Interviewer: The target is shikimate kinase from Chloroflexota, possibly just one domain of it. Its sequence is: MWSGVLATNERNIVLTGFMGTGKTTVGRLVAQQIGWQFVDSDDAIVERAGLSIPEIFTQHGEEVFRQIEREVCRSLAVQQAVVIATGGGMLVDAVNRQIMLDSGFVVCLMATPAAIESRLTGAEATNRPLLQHDWIALFNSRQEAYNMIPHQVDTTDKSPDEVAQEIVNLWRNA

The starting design is a 65-residue minibinder: MPHYDSFYYDILYLIMEYEMRLNRLLNGEGEEEGLSAEEVEAEIARLRRHIRELEEELERRYGNQ

Where does it sit?

Designer: Mainly, its first helix lies across the target's Gly17 to Gly20 loop, between the regions from Ile53 to Arg66 and from Arg119 to Arg142. Every structure and binding effect here is inferred by computation, not observed. Each candidate carries substitutions in the binder and is compared with the parent, the best design so far.

Interviewer: Would Y8L with L54K hurt how this binder sticks to the target?

Designer: Yes, it's predicted to hurt badly. In the parent, binder Tyr8 hydrogen-bonds to target Asp134, and binder Leu54, on the third helix, rests against target Pro54. Leucine cannot make that bond, and lysine brings charge to a nonpolar contact. Either could matter, but the candidate has no reliable pose to inspect.

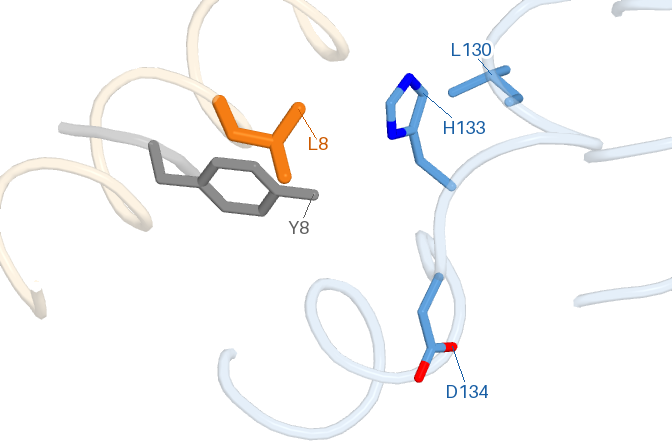
Y8L near target Leu130, His133 and Asp134, with the old side chain gray, the new one orange and target residues blue. Throughout, dashed lines are the polar contacts of just the one model drawn; a bond that most other predictions lack is treated as absent in the text.

Interviewer: Is binding better after Y13D and E55K, or not?

Designer: Not. It's predicted to be worse. Binder Tyr13, on the first helix, contacts target Phe18, Met19, Gly88, Leu138 and Arg142, and hydrogen-bonds to Met19's backbone. Aspartate gains a salt bridge to Arg142 but gives up that bond and much of the packing. Meanwhile, lysine at binder position 55 turns a salt bridge with target Arg128 into likely repulsion.

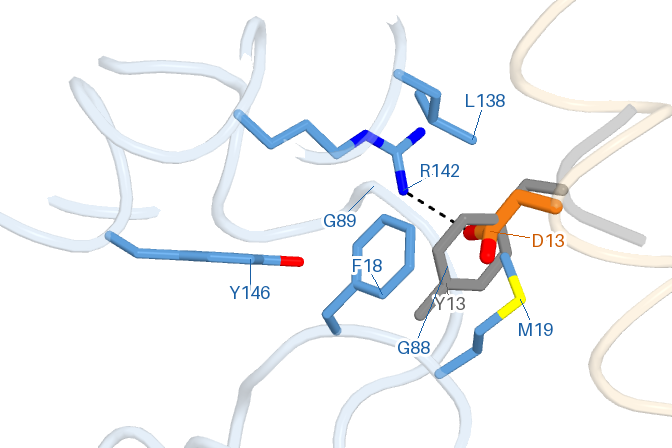
Y13D amid target residues including Phe18, Met19, Leu138 and Arg142.

Interviewer: Consider M16I with E55Y. Does the pair raise, lower or preserve binding?

Designer: Lowers it, by prediction. Binder Met16 reaches a hydrophobic patch of target Met19, Leu120 and Trp135, which a shorter, branched side chain may fit poorly. The binder adopts another pose, with its Ile16 against target Phe57, and its Tyr55 offers nothing to replace the Arg128 salt bridge.

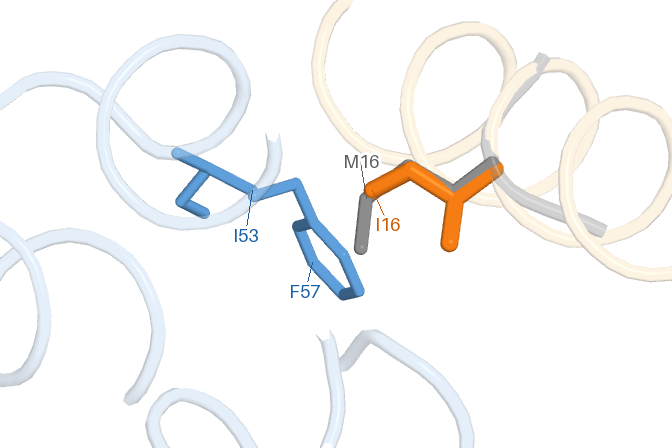
M16I near target Ile53 and Phe57, with the old binder laid onto the new pose.

Interviewer: What's the verdict on M1P with L12E?

Designer: Favourable: predicted binding improves, and this candidate becomes the parent. The contacts don't explain why. Binder position 1 has no lasting target contact either way, and position 12 trades packing against target Asp134 for a like charge beside it. Neither substitution can be credited alone.

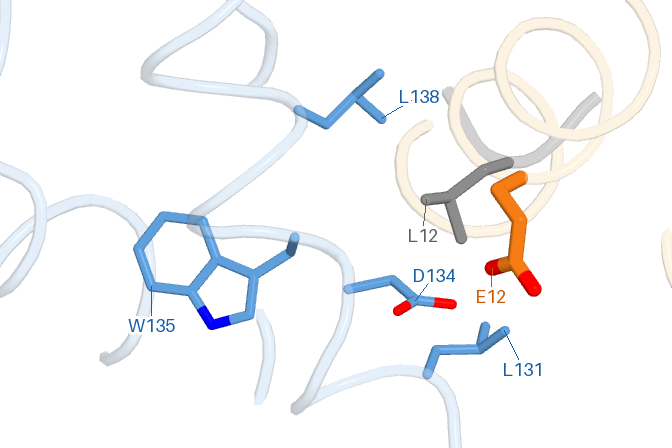
L12E near target Leu131, Asp134, Trp135 and Leu138.

Interviewer: Is L22Y with E33D a gain or a loss?

Designer: Seemingly a loss in the model. Neither binder position, on the first and second helices respectively, holds a target contact before or after. The pose changes nonetheless, so the effect may be indirect.

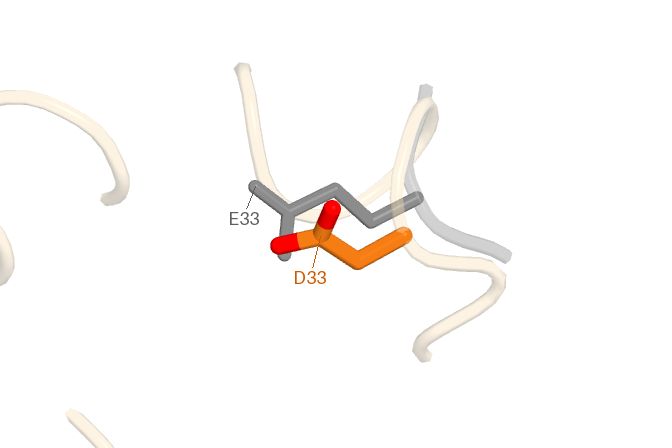
E33D, with the old binder laid onto the new pose and no target residue close enough to draw.

Interviewer: Would D10Q with L22Y hurt?

Designer: Yes, weaker binding is expected. Binder Asp10 forms salt bridges with target Arg66 and Arg142. Neutral glutamine still touches target Phe57 and hydrogen-bonds to Arg66, but loses the charge pairing, a plausible cost. Binder Tyr22 again stays clear of the target, though it may share the blame.

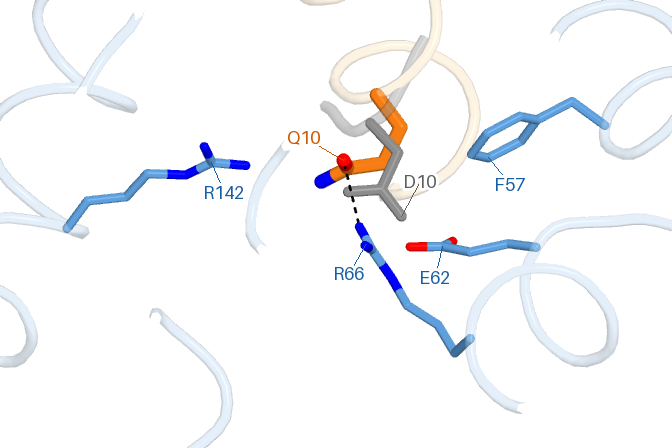
D10Q among target Phe57, Glu62, Arg66 and Arg142.

Interviewer: Is binding better after Y13M and H50S?

Designer: No, it's predicted to be far worse. Methionine keeps target Phe18, Met19 and Arg142, but loses Gly88, Leu138 and the backbone hydrogen bond. On the binder's third helix, the small Ser50 only grazes target Pro54, where histidine made fuller contact.

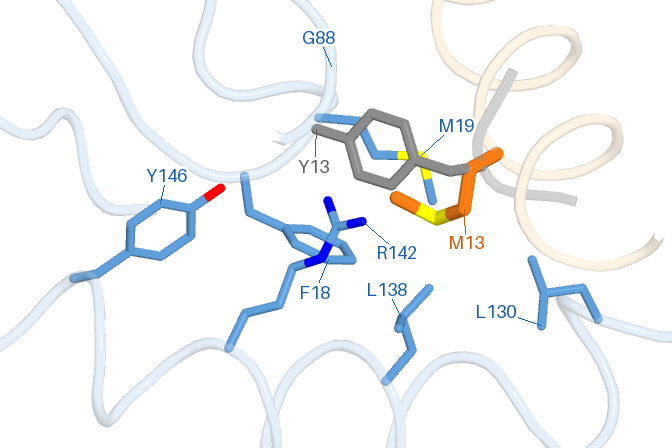
Y13M amid target residues including Phe18, Met19, Gly88, Leu138 and Arg142.

Interviewer: Consider F7K with L54M. What happens to binding?

Designer: The prediction lowers it sharply. Binder Phe7 lies against target Phe57 and Glu62, whereas lysine offers only a backbone hydrogen bond with Glu62. Binder Ser6 loses its own bond to that residue too. Binder Met54 still meets target Pro54, so I suspect the missing aromatic ring, without being able to isolate it.

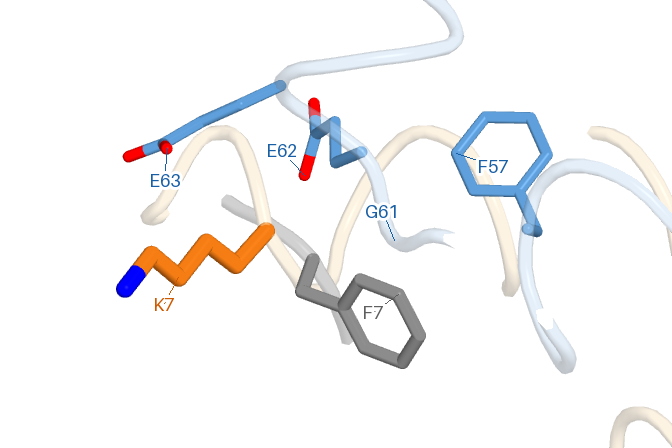
F7K near target Phe57, Gly61, Glu62 and Glu63.

Interviewer: What's the verdict on E12K with L54F?

Designer: Strongly unfavourable in the model. Lysine might seem a better neighbour for target Asp134 than binder Glu12, while phenylalanine adds bulk where binder Leu54 meets target Pro54. But no dependable pose emerges, so contacts can't identify the problem.

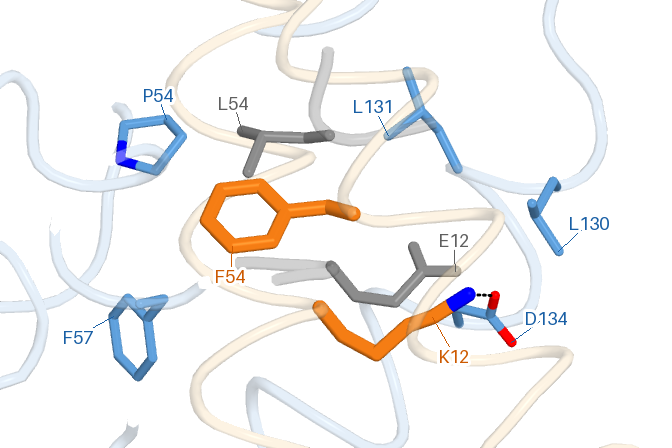
E12K and L54F with target Pro54, Phe57, Leu130, Leu131 and Asp134.

Interviewer: Is Y13Q with L22M a gain or a loss?

Designer: A large predicted loss. Glutamine touches target Gly88 and Leu138 and hydrogen-bonds to Arg142, but lets go of Phe18 and Met19, and the pose shifts. Binder Met22 makes no lasting contact. A polar group apparently cannot stand in for the whole tyrosine.

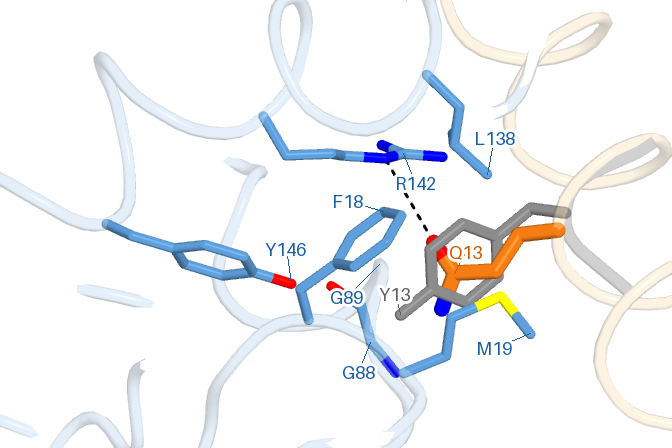
Y13Q amid target residues including Phe18, Met19, Gly88, Leu138 and Arg142.

Interviewer: Would D10E with I11V hurt?

Designer: No, it's predicted to help, and both substitutions pass into the new parent. Binder Glu10 keeps the salt bridges to target Arg66 and Arg142 and the contact with Phe57. It also leans against target Glu62, despite their like charges. Binder Val11 only brushes Phe57, which isoleucine touched more fully. Glutamate's longer reach may suit the site, but the substitutions aren't separated.

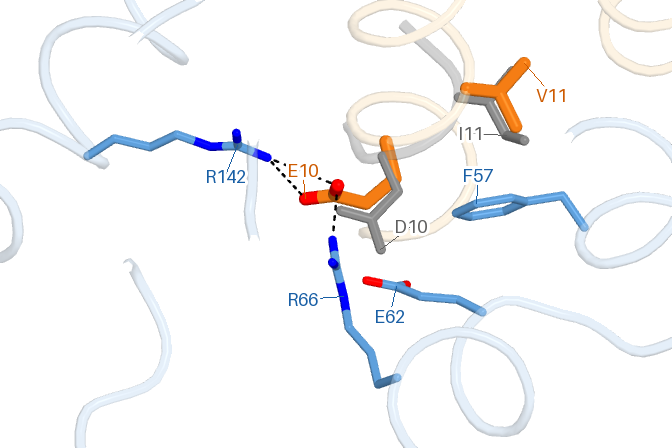
D10E and I11V with target Phe57, Glu62, Arg66 and Arg142.

Interviewer: Is binding better after E10L and E55I?

Designer: No, far worse, as modelled. Binder Leu10 touches target Phe57, Glu62 and Arg66, and binder Ile55 touches target Arg128, but the salt bridges at both positions vanish. Nonpolar contact seems a poor replacement for pairing with these arginines.

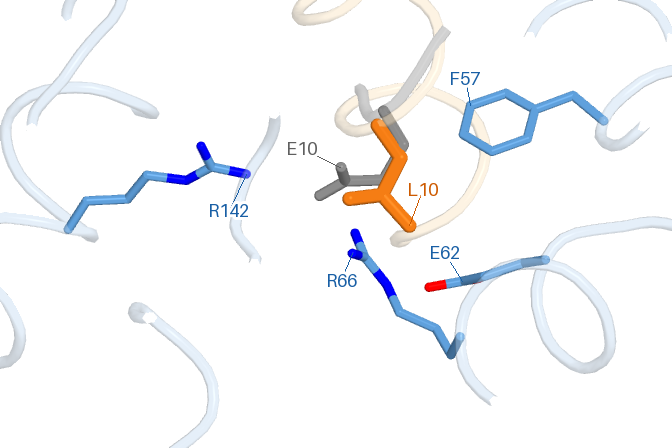
E10L among target Phe57, Glu62, Arg66 and Arg142.

Interviewer: Consider E12W with E19L. Is binding raised, lowered or preserved?

Designer: Greatly lowered, the prediction says, with no trustworthy pose. In this parent, binder Glu12 rests against target Leu130, and binder Glu19 forms a salt bridge with target Arg128. Tryptophan may crowd the first contact, and leucine cannot supply the charge for the second.

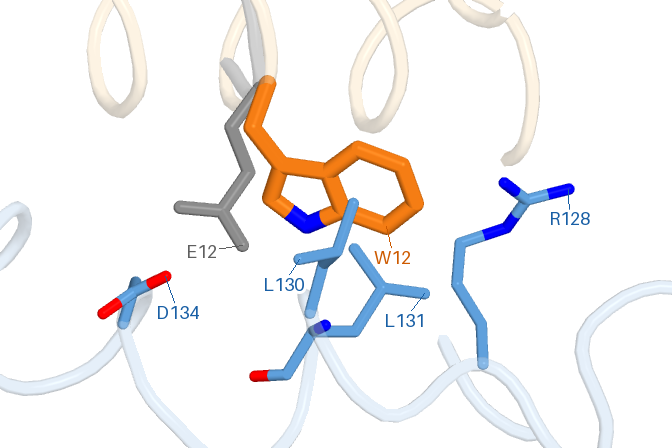
E12W near target Arg128, Leu130, Leu131 and Asp134, with the variant laid onto the earlier design's pose.

Interviewer: What's the verdict on E12F with E53Y?

Designer: Unfavourable, with much weaker predicted binding. The binder sits differently. Its position 12 leaves target Leu130 for Ile53, Pro54 and Phe57. Its position 53, formerly an acid near target Glu55, now contacts Pro129, Leu130 and Gln132, hydrogen-bonding to Pro129's backbone. These new contacts apparently don't compensate for the original arrangement.

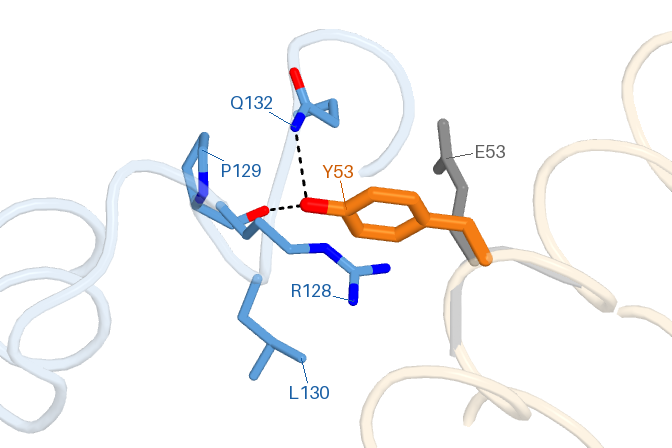
E53Y near target Arg128, Pro129, Leu130 and Gln132, with the old binder laid onto the new pose.

Interviewer: Is F7R with E17Y a gain or a loss?

Designer: Seemingly a heavy loss, with no credible pose computed. Arginine removes the binder's Phe7 ring from target Phe57. Binder Glu17 touches target Met19 and lies near Asp42, so tyrosine would remove a like-charge pairing, but may be too bulky there.

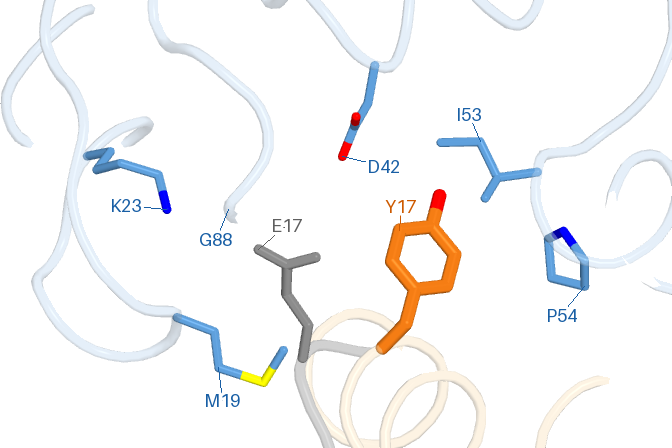
E17Y near target residues including Met19, Lys23, Asp42 and Ile53.

Interviewer: Would S6Y with R48N hurt?

Designer: Yes, it's expected to hurt considerably. Binder Ser6 hydrogen-bonds to target Glu62, while tyrosine merely lies against it, suggesting that a small donor fits better. Binder position 48 goes from no lasting contact to grazing target Arg128.

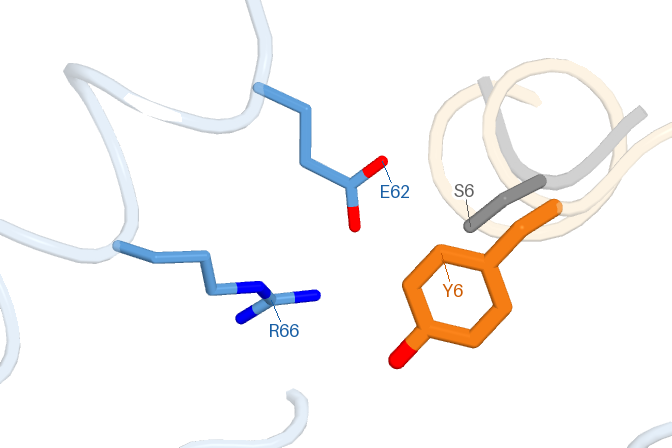
S6Y beside target Glu62 and Arg66.

Interviewer: Is binding better after Y13W and N23L?

Designer: No, the prediction is much worse. Tryptophan keeps most of tyrosine's packing, but loses target Gly88 and the bond to Met19's backbone. Binder Leu23 touches target Gly122 and Ala123, but cannot hydrogen-bond to Ala123's backbone as asparagine did. Both losses plausibly contribute.

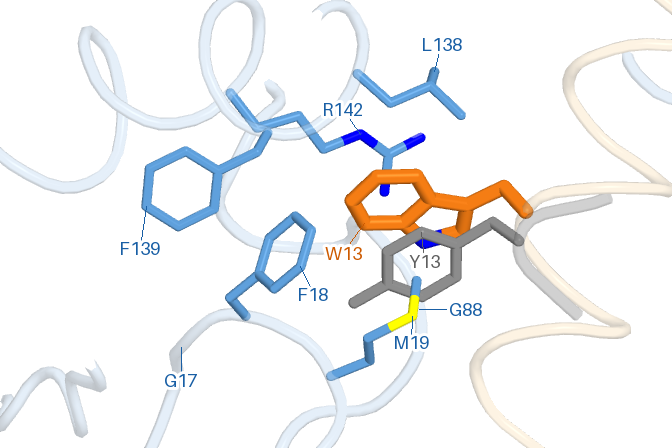
Y13W amid target residues including Phe18, Met19, Gly88, Leu138 and Arg142.

Interviewer: Consider E33N with E57T. Where does binding go?

Designer: Down, by prediction. Binder position 33 skims target Thr25 and Arg28 before, and only Arg28 after, while position 57 keeps touching target Thr58. Elsewhere, binder Arg24 loses a hydrogen bond to Thr25, but binder Arg21 gains a salt bridge with target Asp42. The contacts give no clear explanation.

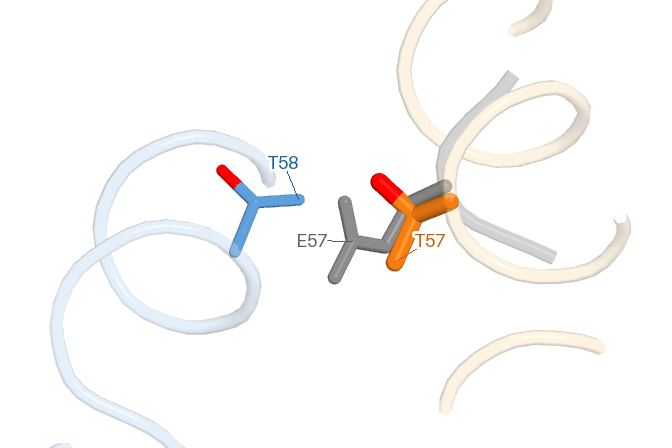
E57T beside target Thr58.

Interviewer: What's the verdict on L26Y with R61E?

Designer: Very unfavourable in the model, and the pose is unresolved. Binder Leu26 has no lasting target contact and Arg61 only brushes target Phe57, so the parent's contacts don't account for it.

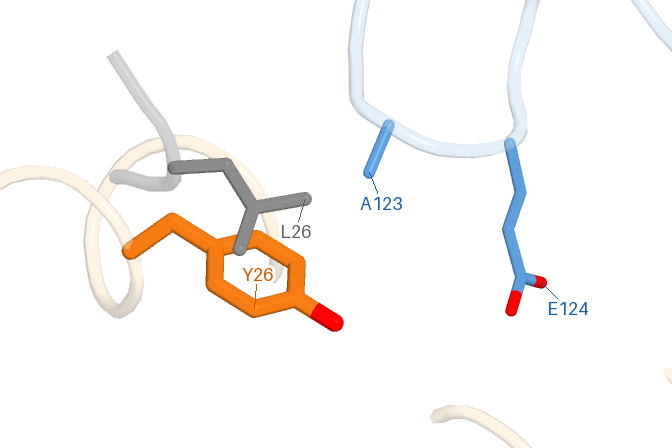
L26Y near target Ala123 and Glu124.

Interviewer: Which design comes out best?

Designer: The one carrying M1P, D10E, I11V and L12E. It has a confidently modelled interface and is predicted to bind far better than the start. Its sequence is: PPHYDSFYYEVEYLIMEYEMRLNRLLNGEGEEEGLSAEEVEAEIARLRRHIRELEEELERRYGNQ

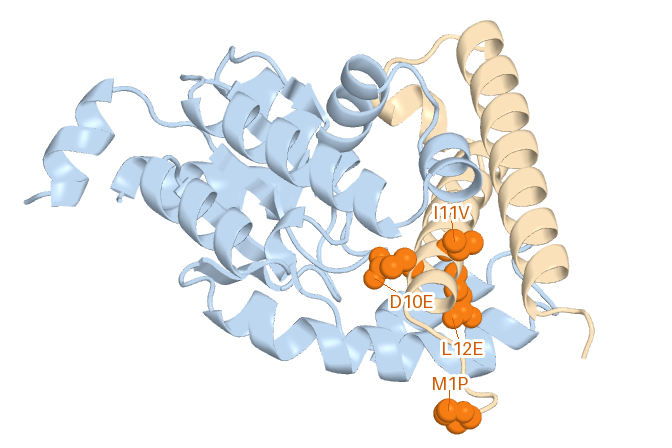
The final complex, with the target pale blue, the binder pale orange and side chains that differ from the start as orange spheres.

Interviewer: What does this target want from a binder?

Designer: The substitutions come in pairs, so individual preferences are inferences. The predictions favour a first helix with tyrosine at position 13, combining ring packing with a hydrogen bond to target Met19's backbone. Around it, they favour hydrophobic binder residues: Phe7 and Leu14 against target Phe57, and Met16 and Met20 against Met19 and Leu120.

They also favour acids facing the target's arginines, with binder Glu10 at Arg66 and Arg142, and binder Glu19 and Glu55 at Arg128. Small polar residues suit binder positions 6 and 23, bonding to target Glu62 and Ala123. Binder His50 and Leu54 cover target Pro54, and glutamate fares best at binder position 12, for unclear reasons.

They argue against replacing binder Tyr13, neutralising or reversing those acids, putting a positive charge at position 7, or trading hydrogen bonds for bulk. Even a like-charge neighbour or a position away from the target is no assurance that a substitution is safe.